Reading a minibinder interface on nucleoside 2-deoxyribosyltransferase

The starting design is a 64-residue helical minibinder that lays its first two helices against a bacterial nucleoside 2-deoxyribosyltransferase. All structures, and the direction of every change in binding, are computed predictions that no measurement has confirmed.

Target sequence: MTHQRRPRIYLAGPEVFLPDARAIGVEKCRLATEAGFEGAFPLDAQLDLARLPPAEQARRISQANEGLMRSCDALIANLTPFRGVSMDSGTAFEVGFMQALGRPLAGYTNVTPDYAATLDGDRADLEIEDFGLAENLMIEVAIAASGCRVVRRAVAAGAELTDLAAFVECLADIARVLAKK

Starting binder: SDLDKASVLELVLSLIFKEIAEENGDDEEEFQEAIDFHKKNNAGKYSDEEFDKIVKEALKRAKQ

Predicted structure:
Amino acid sequence: MTHQRRPRIYLAGPEVFLPDARAIGVEKCRLATEAGFEGAFPLDAQLDLARLPPAEQARRISQANEGLMRSCDALIANLTPFRGVSMDSGTAFEVGFMQALGRPLAGYTNVTPDYAATLDGDRADLEIEDFGLAENLMIEVAIAASGCRVVRRAVAAGAELTDLAAFVECLADIARVLAKK
Amino acid sequence: SDLDKASVLELVLSLIFKEIAEENGDDEEEFQEAIDFHKKNNAGKYSDEEFDKIVKEALKRAKQ
Repeated sequence: MTHQRRPRIYLAGPEVFLPDARAIGVEKCRLATEAGFEGAFPLDAQLDLARLPPAEQARRISQANEGLMRSCDALIANLTPFRGVSMDSGTAFEVGFMQALGRPLAGYTNVTPDYAATLDGDRADLEIEDFGLAENLMIEVAIAASGCRVVRRAVAAGAELTDLAAFVECLADIARVLAKK
Repeated sequence: SDLDKASVLELVLSLIFKEIAEENGDDEEEFQEAIDFHKKNNAGKYSDEEFDKIVKEALKRAKQ
């Protein structure tokens, strides 16, 4: 019916686990709004669950986030390594979910080495994926197939999870893809 | 100069124009698609005059 609402972008990333998650989410949404979008930062899905058993809390959060993703026209993922050498696993799931819905995907990392260079070679019998990519090939290929690229930026030490210059580049990538539809 | 006064929209458009130019040269159709998309999605925020200025400044920025 109405096609006049602004495109909504799901804002995936490990920022939900940071002390300043709310402030970062507000800033990402502000940038999205100023670029002509509606940002959807999934922090609000966690409200009023404290009375429930932990497993039920997890189920409710999962359902809320999936509902929010279905309402979004695109996704921007923060791929910066989190709790290890790879991106946040919840964010990787969300990339795959939106890929399956056929929605445009953009992503960024504030850590510039190739994924292969970050892998610990502590087991000689393990193969190392070395395709010149910033992250696991399934993530990078999904983003490329949707018409975007993984943006890499070097940032100030300690700002790897929170610097938003690359996020603004992702807004431009998503805007370009959506404008062609 | 006061780059803090550049809008996020101007910056986003400049990035789009720069990428189009690098990939396809001065593709007037693709530039206009981006302009039309952002005019629609920012309806009510700017007069036509203000929006045209943002586009003009974004094109200048993309060439720097």

On binder helix 1, V8 rests on target L31 and E34, while L11, V12, L15 and I16 cover a patch around target V168 and A172. Binder E19, E23 and E30 all form salt bridges with target R176. From helix 2, binder F37 sits among target P7, F37, A175, L178 and A179 (both chains have a phenylalanine numbered 37). Each round tests one or more swaps against the reference, meaning the best design so far.

Round 1 makes E19S and H38F. From what the model says, the pair likely enhances binding. On helix 1, serine trades the salt bridge with target R176 for a hydrogen bond and removes a negative charge near target D173. On helix 2, phenylalanine gives up histidine's hydrogen bond to the backbone of target A35 and lies against target A35, F37 and A175. Less repulsion or more buried nonpolar surface could explain the gain. Both swaps enter the reference.

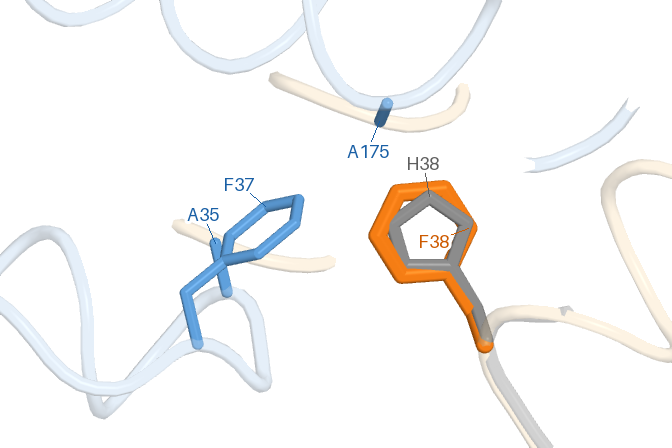
H38F beside target A35, F37 and A175, with the old side chain in gray, the new one in orange and target residues in blue. Dashes in these pictures mark polar contacts in a single prediction; the text follows the consensus of the predictions, so the two can differ.

Round 2 tries E23Y, and the variant is predicted to bind less tightly than the reference. Tyrosine still leans on target R176 from helix 1, but a neutral ring cannot replace glutamate's salt bridge. That lost charge pairing probably outweighs the small packing shifts elsewhere, and E23 stays.

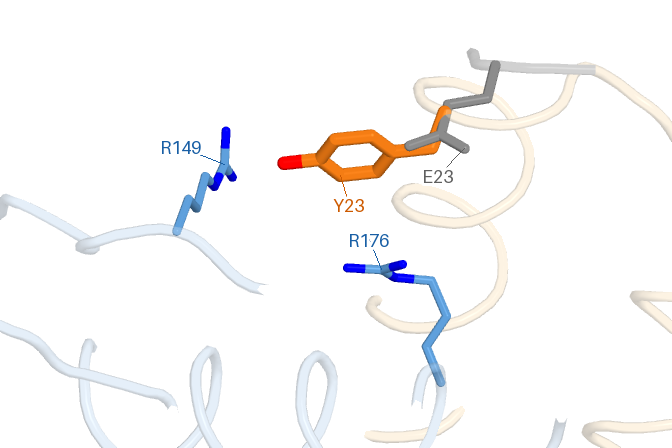
E23Y with target R149 and R176.

Round 3 combines V8S, V12I and N42I. The resulting complex is predicted to be far looser than the reference. Beforehand, binder V8 touches target E34, V12 meets target L171 and A172, and N42 grazes target T33 through G36. The variant cannot be placed reliably, so there are no new contacts to read and no single swap to blame. All three are dropped.

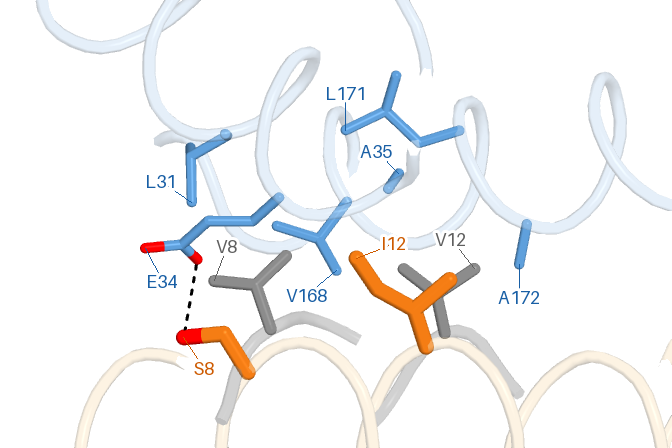
V12I and V8S near target L31, E34, A35, V168, L171 and A172.

In round 4, the N42L swap seems to help predicted binding. Where asparagine only skims the target, leucine settles from helix 2 onto target G36. Glycine has no side chain and leaves its backbone exposed, a surface that leucine plausibly covers well. Binder E30 also gains contact with target K180. The improvement comes despite a few losses, including the hydrogen bond from binder S19 to target R176, and L42 joins the reference.

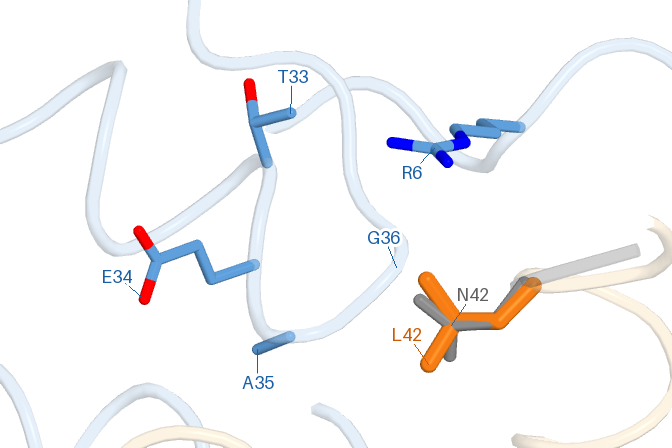
N42L against target R6 and the stretch from T33 to G36.

Round 5 tests V8L with Y46F, and the computed verdict is neutral. Leucine keeps valine's contact with target E34 and also reaches target L31 and V168, while binder loop position 46 makes no lasting contact with either ring. Extra contacts evidently need not mean a better design. The reference is unchanged.

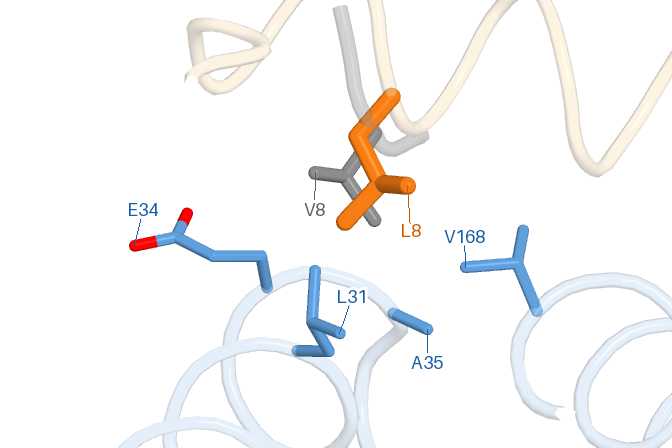
V8L among target L31, E34, A35 and V168.

Round 6 brings N24T, F38W and L42Y. From what the model says, they likely diminish binding sharply. In the reference, binder N24 brushes target R176, F38 fits against target A35 and A175, and L42 covers target G36. No dependable arrangement emerges for the variant. Two bulkier rings on helix 2 may crowd the interface, though that is only a guess, and the swaps are discarded.

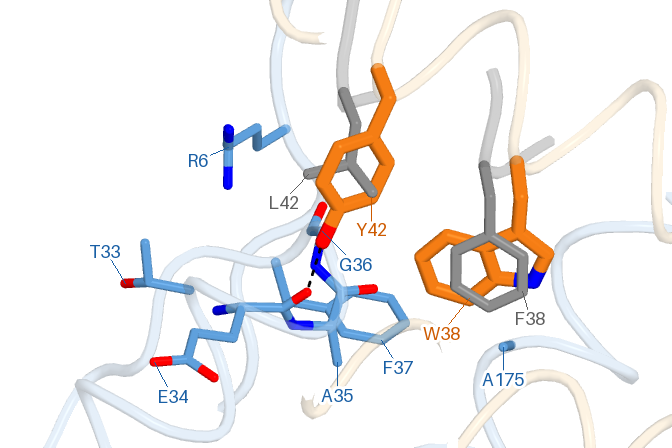
L42Y and F38W with target R6, T33 through F37, and A175.

Round 7 makes D48E, and this variant is expected to bind about as tightly as the reference. The position lies on binder helix 3, where neither acid holds a contact with the target. Lengthening the side chain while keeping its charge probably changes little at the interface, and D48 remains.

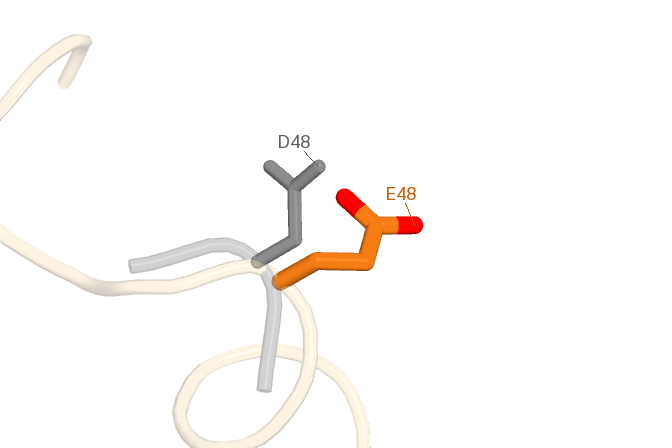
D48E, with no target residue near enough to draw.

Round 8 combines L9K, S19W and L42H. The modelled complex is much looser than the reference, although every new side chain finds a partner. Lysine lies on target E34, which leucine only grazes. Tryptophan spreads over target R149, E169, A172 and D173, and histidine keeps the contact with target G36 while hydrogen bonding to the backbone of target E34. Meanwhile, binder E30 loses its bridge to target R176 and its packing against target K180, and binder K45 comes near the like-charged target R6. These disturbed charge pairings may be the cost. Nothing is kept.

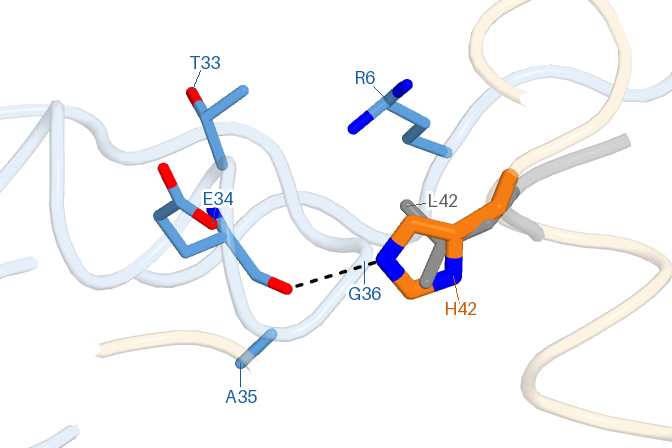
L42H beside target R6 and T33 through G36.

In round 9, N24D with N41R seems to hurt predicted binding. Aspartate turns a glancing contact with target R176 into a salt bridge. Arginine, however, rests only on target P7, whereas binder N41 has a backbone hydrogen bond to target R6 and lies against target G36. Losing that hold on the target's loops may outweigh the new bridge, though the swaps are not tested apart. The reference stands.

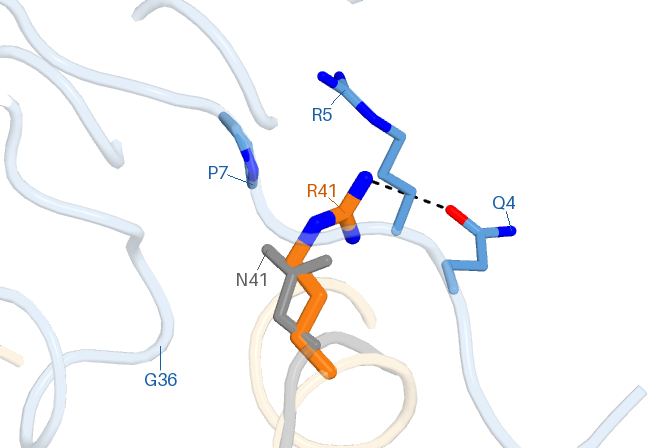
N41R near target Q4, R5, P7 and G36.

Round 10 tests D4A, I16M and L42I, and the predicted verdict is a loss. Alanine removes a faint contact between the binder's opening loop and target E34. Methionine keeps isoleucine's contacts with target A172 and R176 and adds target A175. At binder position 42, isoleucine merely skims target R6 and G36. It branches closer to the backbone than leucine and may fit less well, but the other swaps could share the blame. None is carried forward.

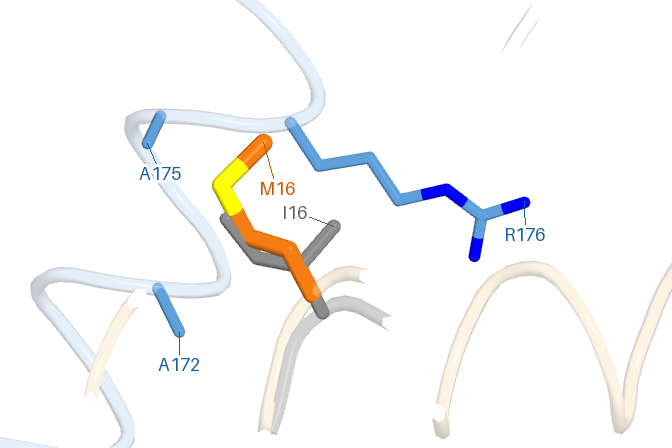
I16M over target A172, A175 and R176.

Round 11 introduces A6Y, L11I and K45R. According to the model, they likely enhance binding. In the current reference, none of these positions holds a steady contact. Afterwards, binder Y6 still has none, I11 brushes target V168, and R45 reaches from its loop to form a salt bridge with target E34. Binder L3 also settles on target V168, and V8 on target A35. The bridge is an appealing explanation, given arginine's long reach, but the credit belongs to the group. All three enter the reference.

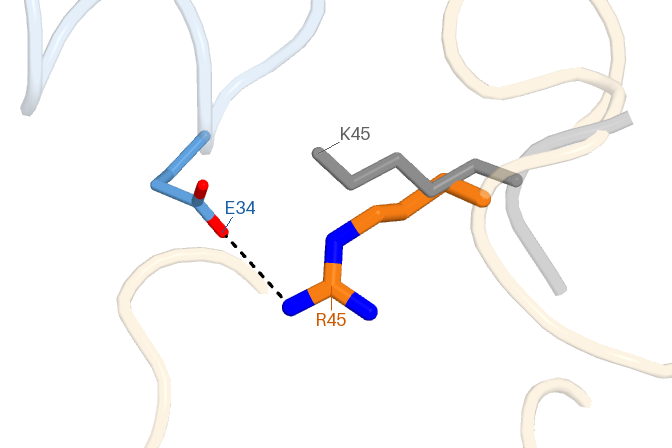
K45R with target E34.

Round 12 makes V12W, F38W and N41S, and the variant is predicted to bind far less tightly than the reference. It has no trustworthy placement, so only the old contacts offer clues. Binder V12 and F38 face target alanines, where closely approaching helices may leave no room for tryptophan, and serine may be too short to cover target P7 and G36 as N41 does. The swaps are dropped.

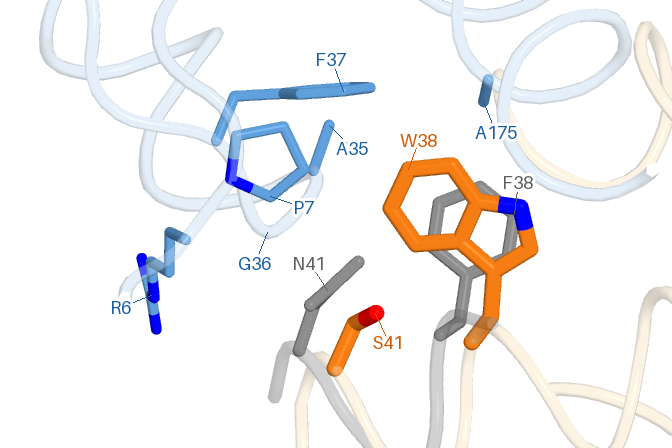
F38W and N41S, with the variant laid onto the earlier design's pose, near target R6, P7, A35, G36, F37 and A175.

Round 13 pairs E33Y with F37G on helix 2. The complex with this binder is expected to be far looser than the reference. Tyrosine turns a marginal contact into packing and a backbone hydrogen bond with target A179. Glycine, though, gives up everything the ring touches: target P7, F37, A175, L178 and A179. Uncovering that nonpolar patch is the likelier cause, especially as glycine also tends to destabilize helices. Neither swap is kept.

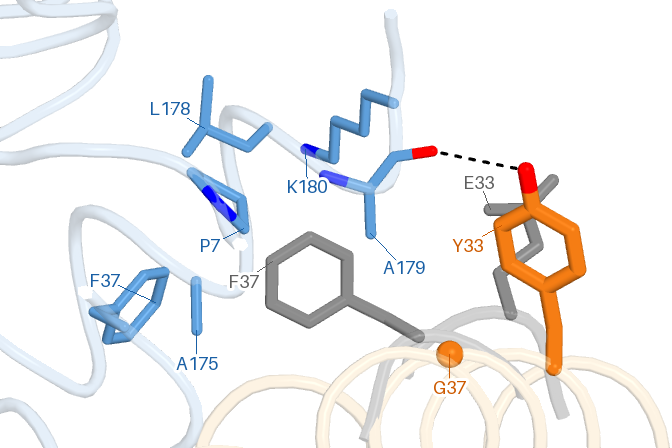
F37G and E33Y facing target P7, F37, A175, L178, A179 and K180.

In round 14, N41L with R45E seems to hurt predicted binding badly. The model finds no convincing way to seat the variant. Leucine replaces the polar residue beside target R6, P7 and G36, and glutamate puts a negative charge where arginine pairs with target E34. Either could plausibly unsettle this end of the interface, and the reference keeps N41 and R45.

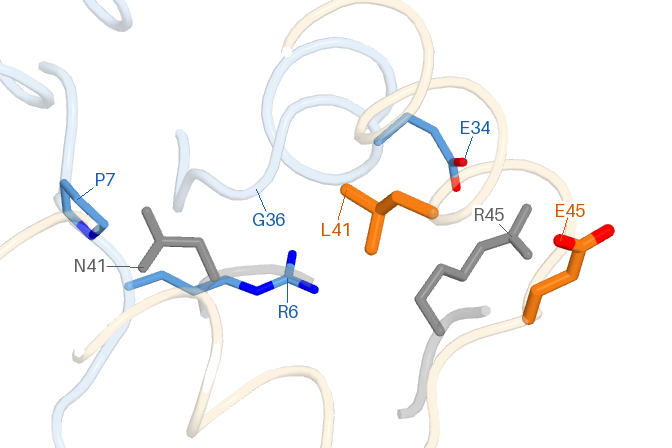
N41L and R45E, with the variant laid onto the earlier design's pose, beside target R6, P7, E34 and G36.

Round 15 tests V12M alone, and the computed verdict is a loss. Methionine retains valine's contact with target A172 and adds target A35 and L171, so the contacts do not explain the result. Perhaps compact valine fits between the helices more easily than a long, flexible chain. V12 stays.

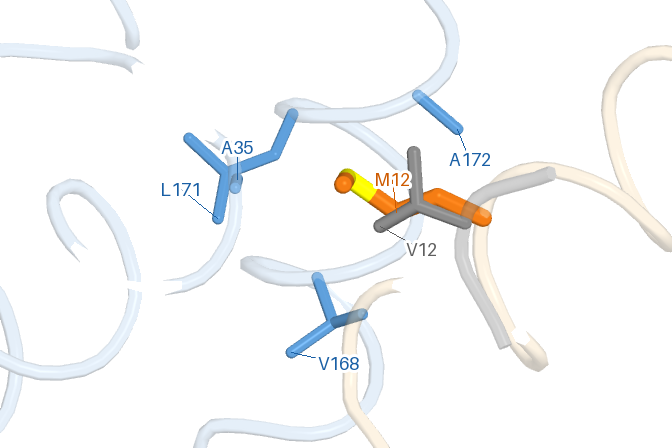
V12M among target A35, V168, L171 and A172.

Round 16 tries E23L, which the model says likely diminishes binding. Leucine loses the salt bridge to target R176 and finds no lasting contact instead. Binder I20 and E30 also let go of that arginine, and N41 slips off target P7. Together with the tyrosine result, this suggests that the position needs its negative charge. E23 is retained.

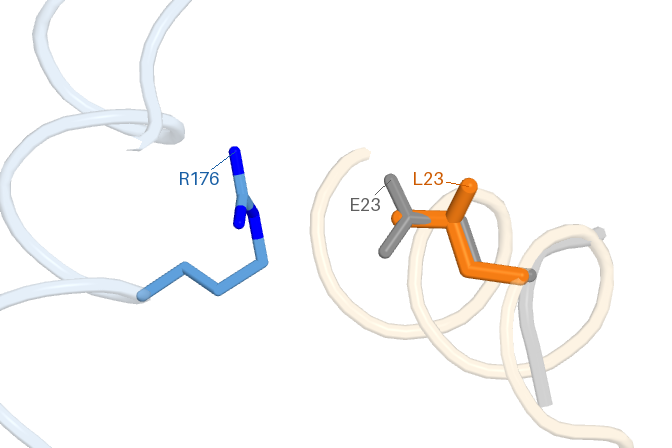
E23L beside target R176.

Round 17 makes S19E, restoring the starting residue, and the variant is predicted to bind about as tightly as the reference. Serine only grazes target R176, while glutamate bridges to target R149 and R176. It also sits near the negative target D173, and binder I20 loses its contact with target R176, so the effects may cancel. This hints that H38F supplies the gain in round 1, although the surrounding sequence now differs. S19 stays.

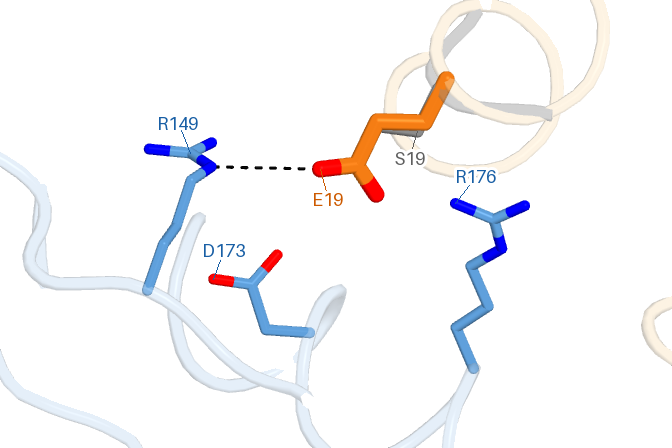
S19E with target R149, D173 and R176.

The best design overall is the reference set in round 11, carrying A6Y, L11I, E19S, H38F, N42L and K45R. It is predicted to bind far better than the start, and its interface is modelled with confidence.

Final binder: SDLDKYSVLEIVLSLIFKSIAEENGDDEEEFQEAIDFFKKNLAGRYSDEEFDKIVKEALKRAKQ

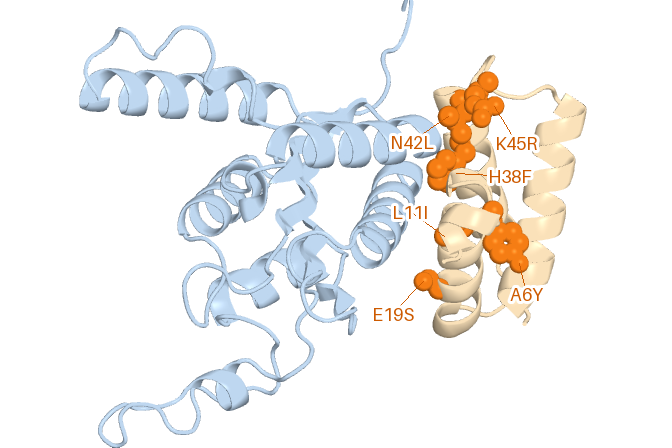
The whole final complex, with the target in pale blue, the binder in pale orange and side chains that differ from the start as orange spheres.

Against this target, the predictions favor a nonpolar center with charge pairs on either side. On binder helix 1, that means compact V12, with L15 and I16, around target A172. On helix 2, it means phenylalanines at 37 and 38 over the patch around target A175, leucine at 42 on target G36, and asparagine at 41 beside target R6 and P7. Acidic binder E23 and E30 meet target R176, with E30 also reaching target K180, while basic R45 pairs with target E34. Binder positions 8, 46 and 48 tolerate conservative swaps, and 19 takes serine or glutamate.

The predictions disfavor removing the charge at binder position 23 or lengthening V12. With less certainty, because the swaps come in groups, they also argue against tryptophan at binder positions 12, 19 or 38, glycine at 37, an acid at 45, and replacing N41 or L42. A side chain that fits its patch and preserves the existing salt bridges tends to fare better than one that simply touches more of the target.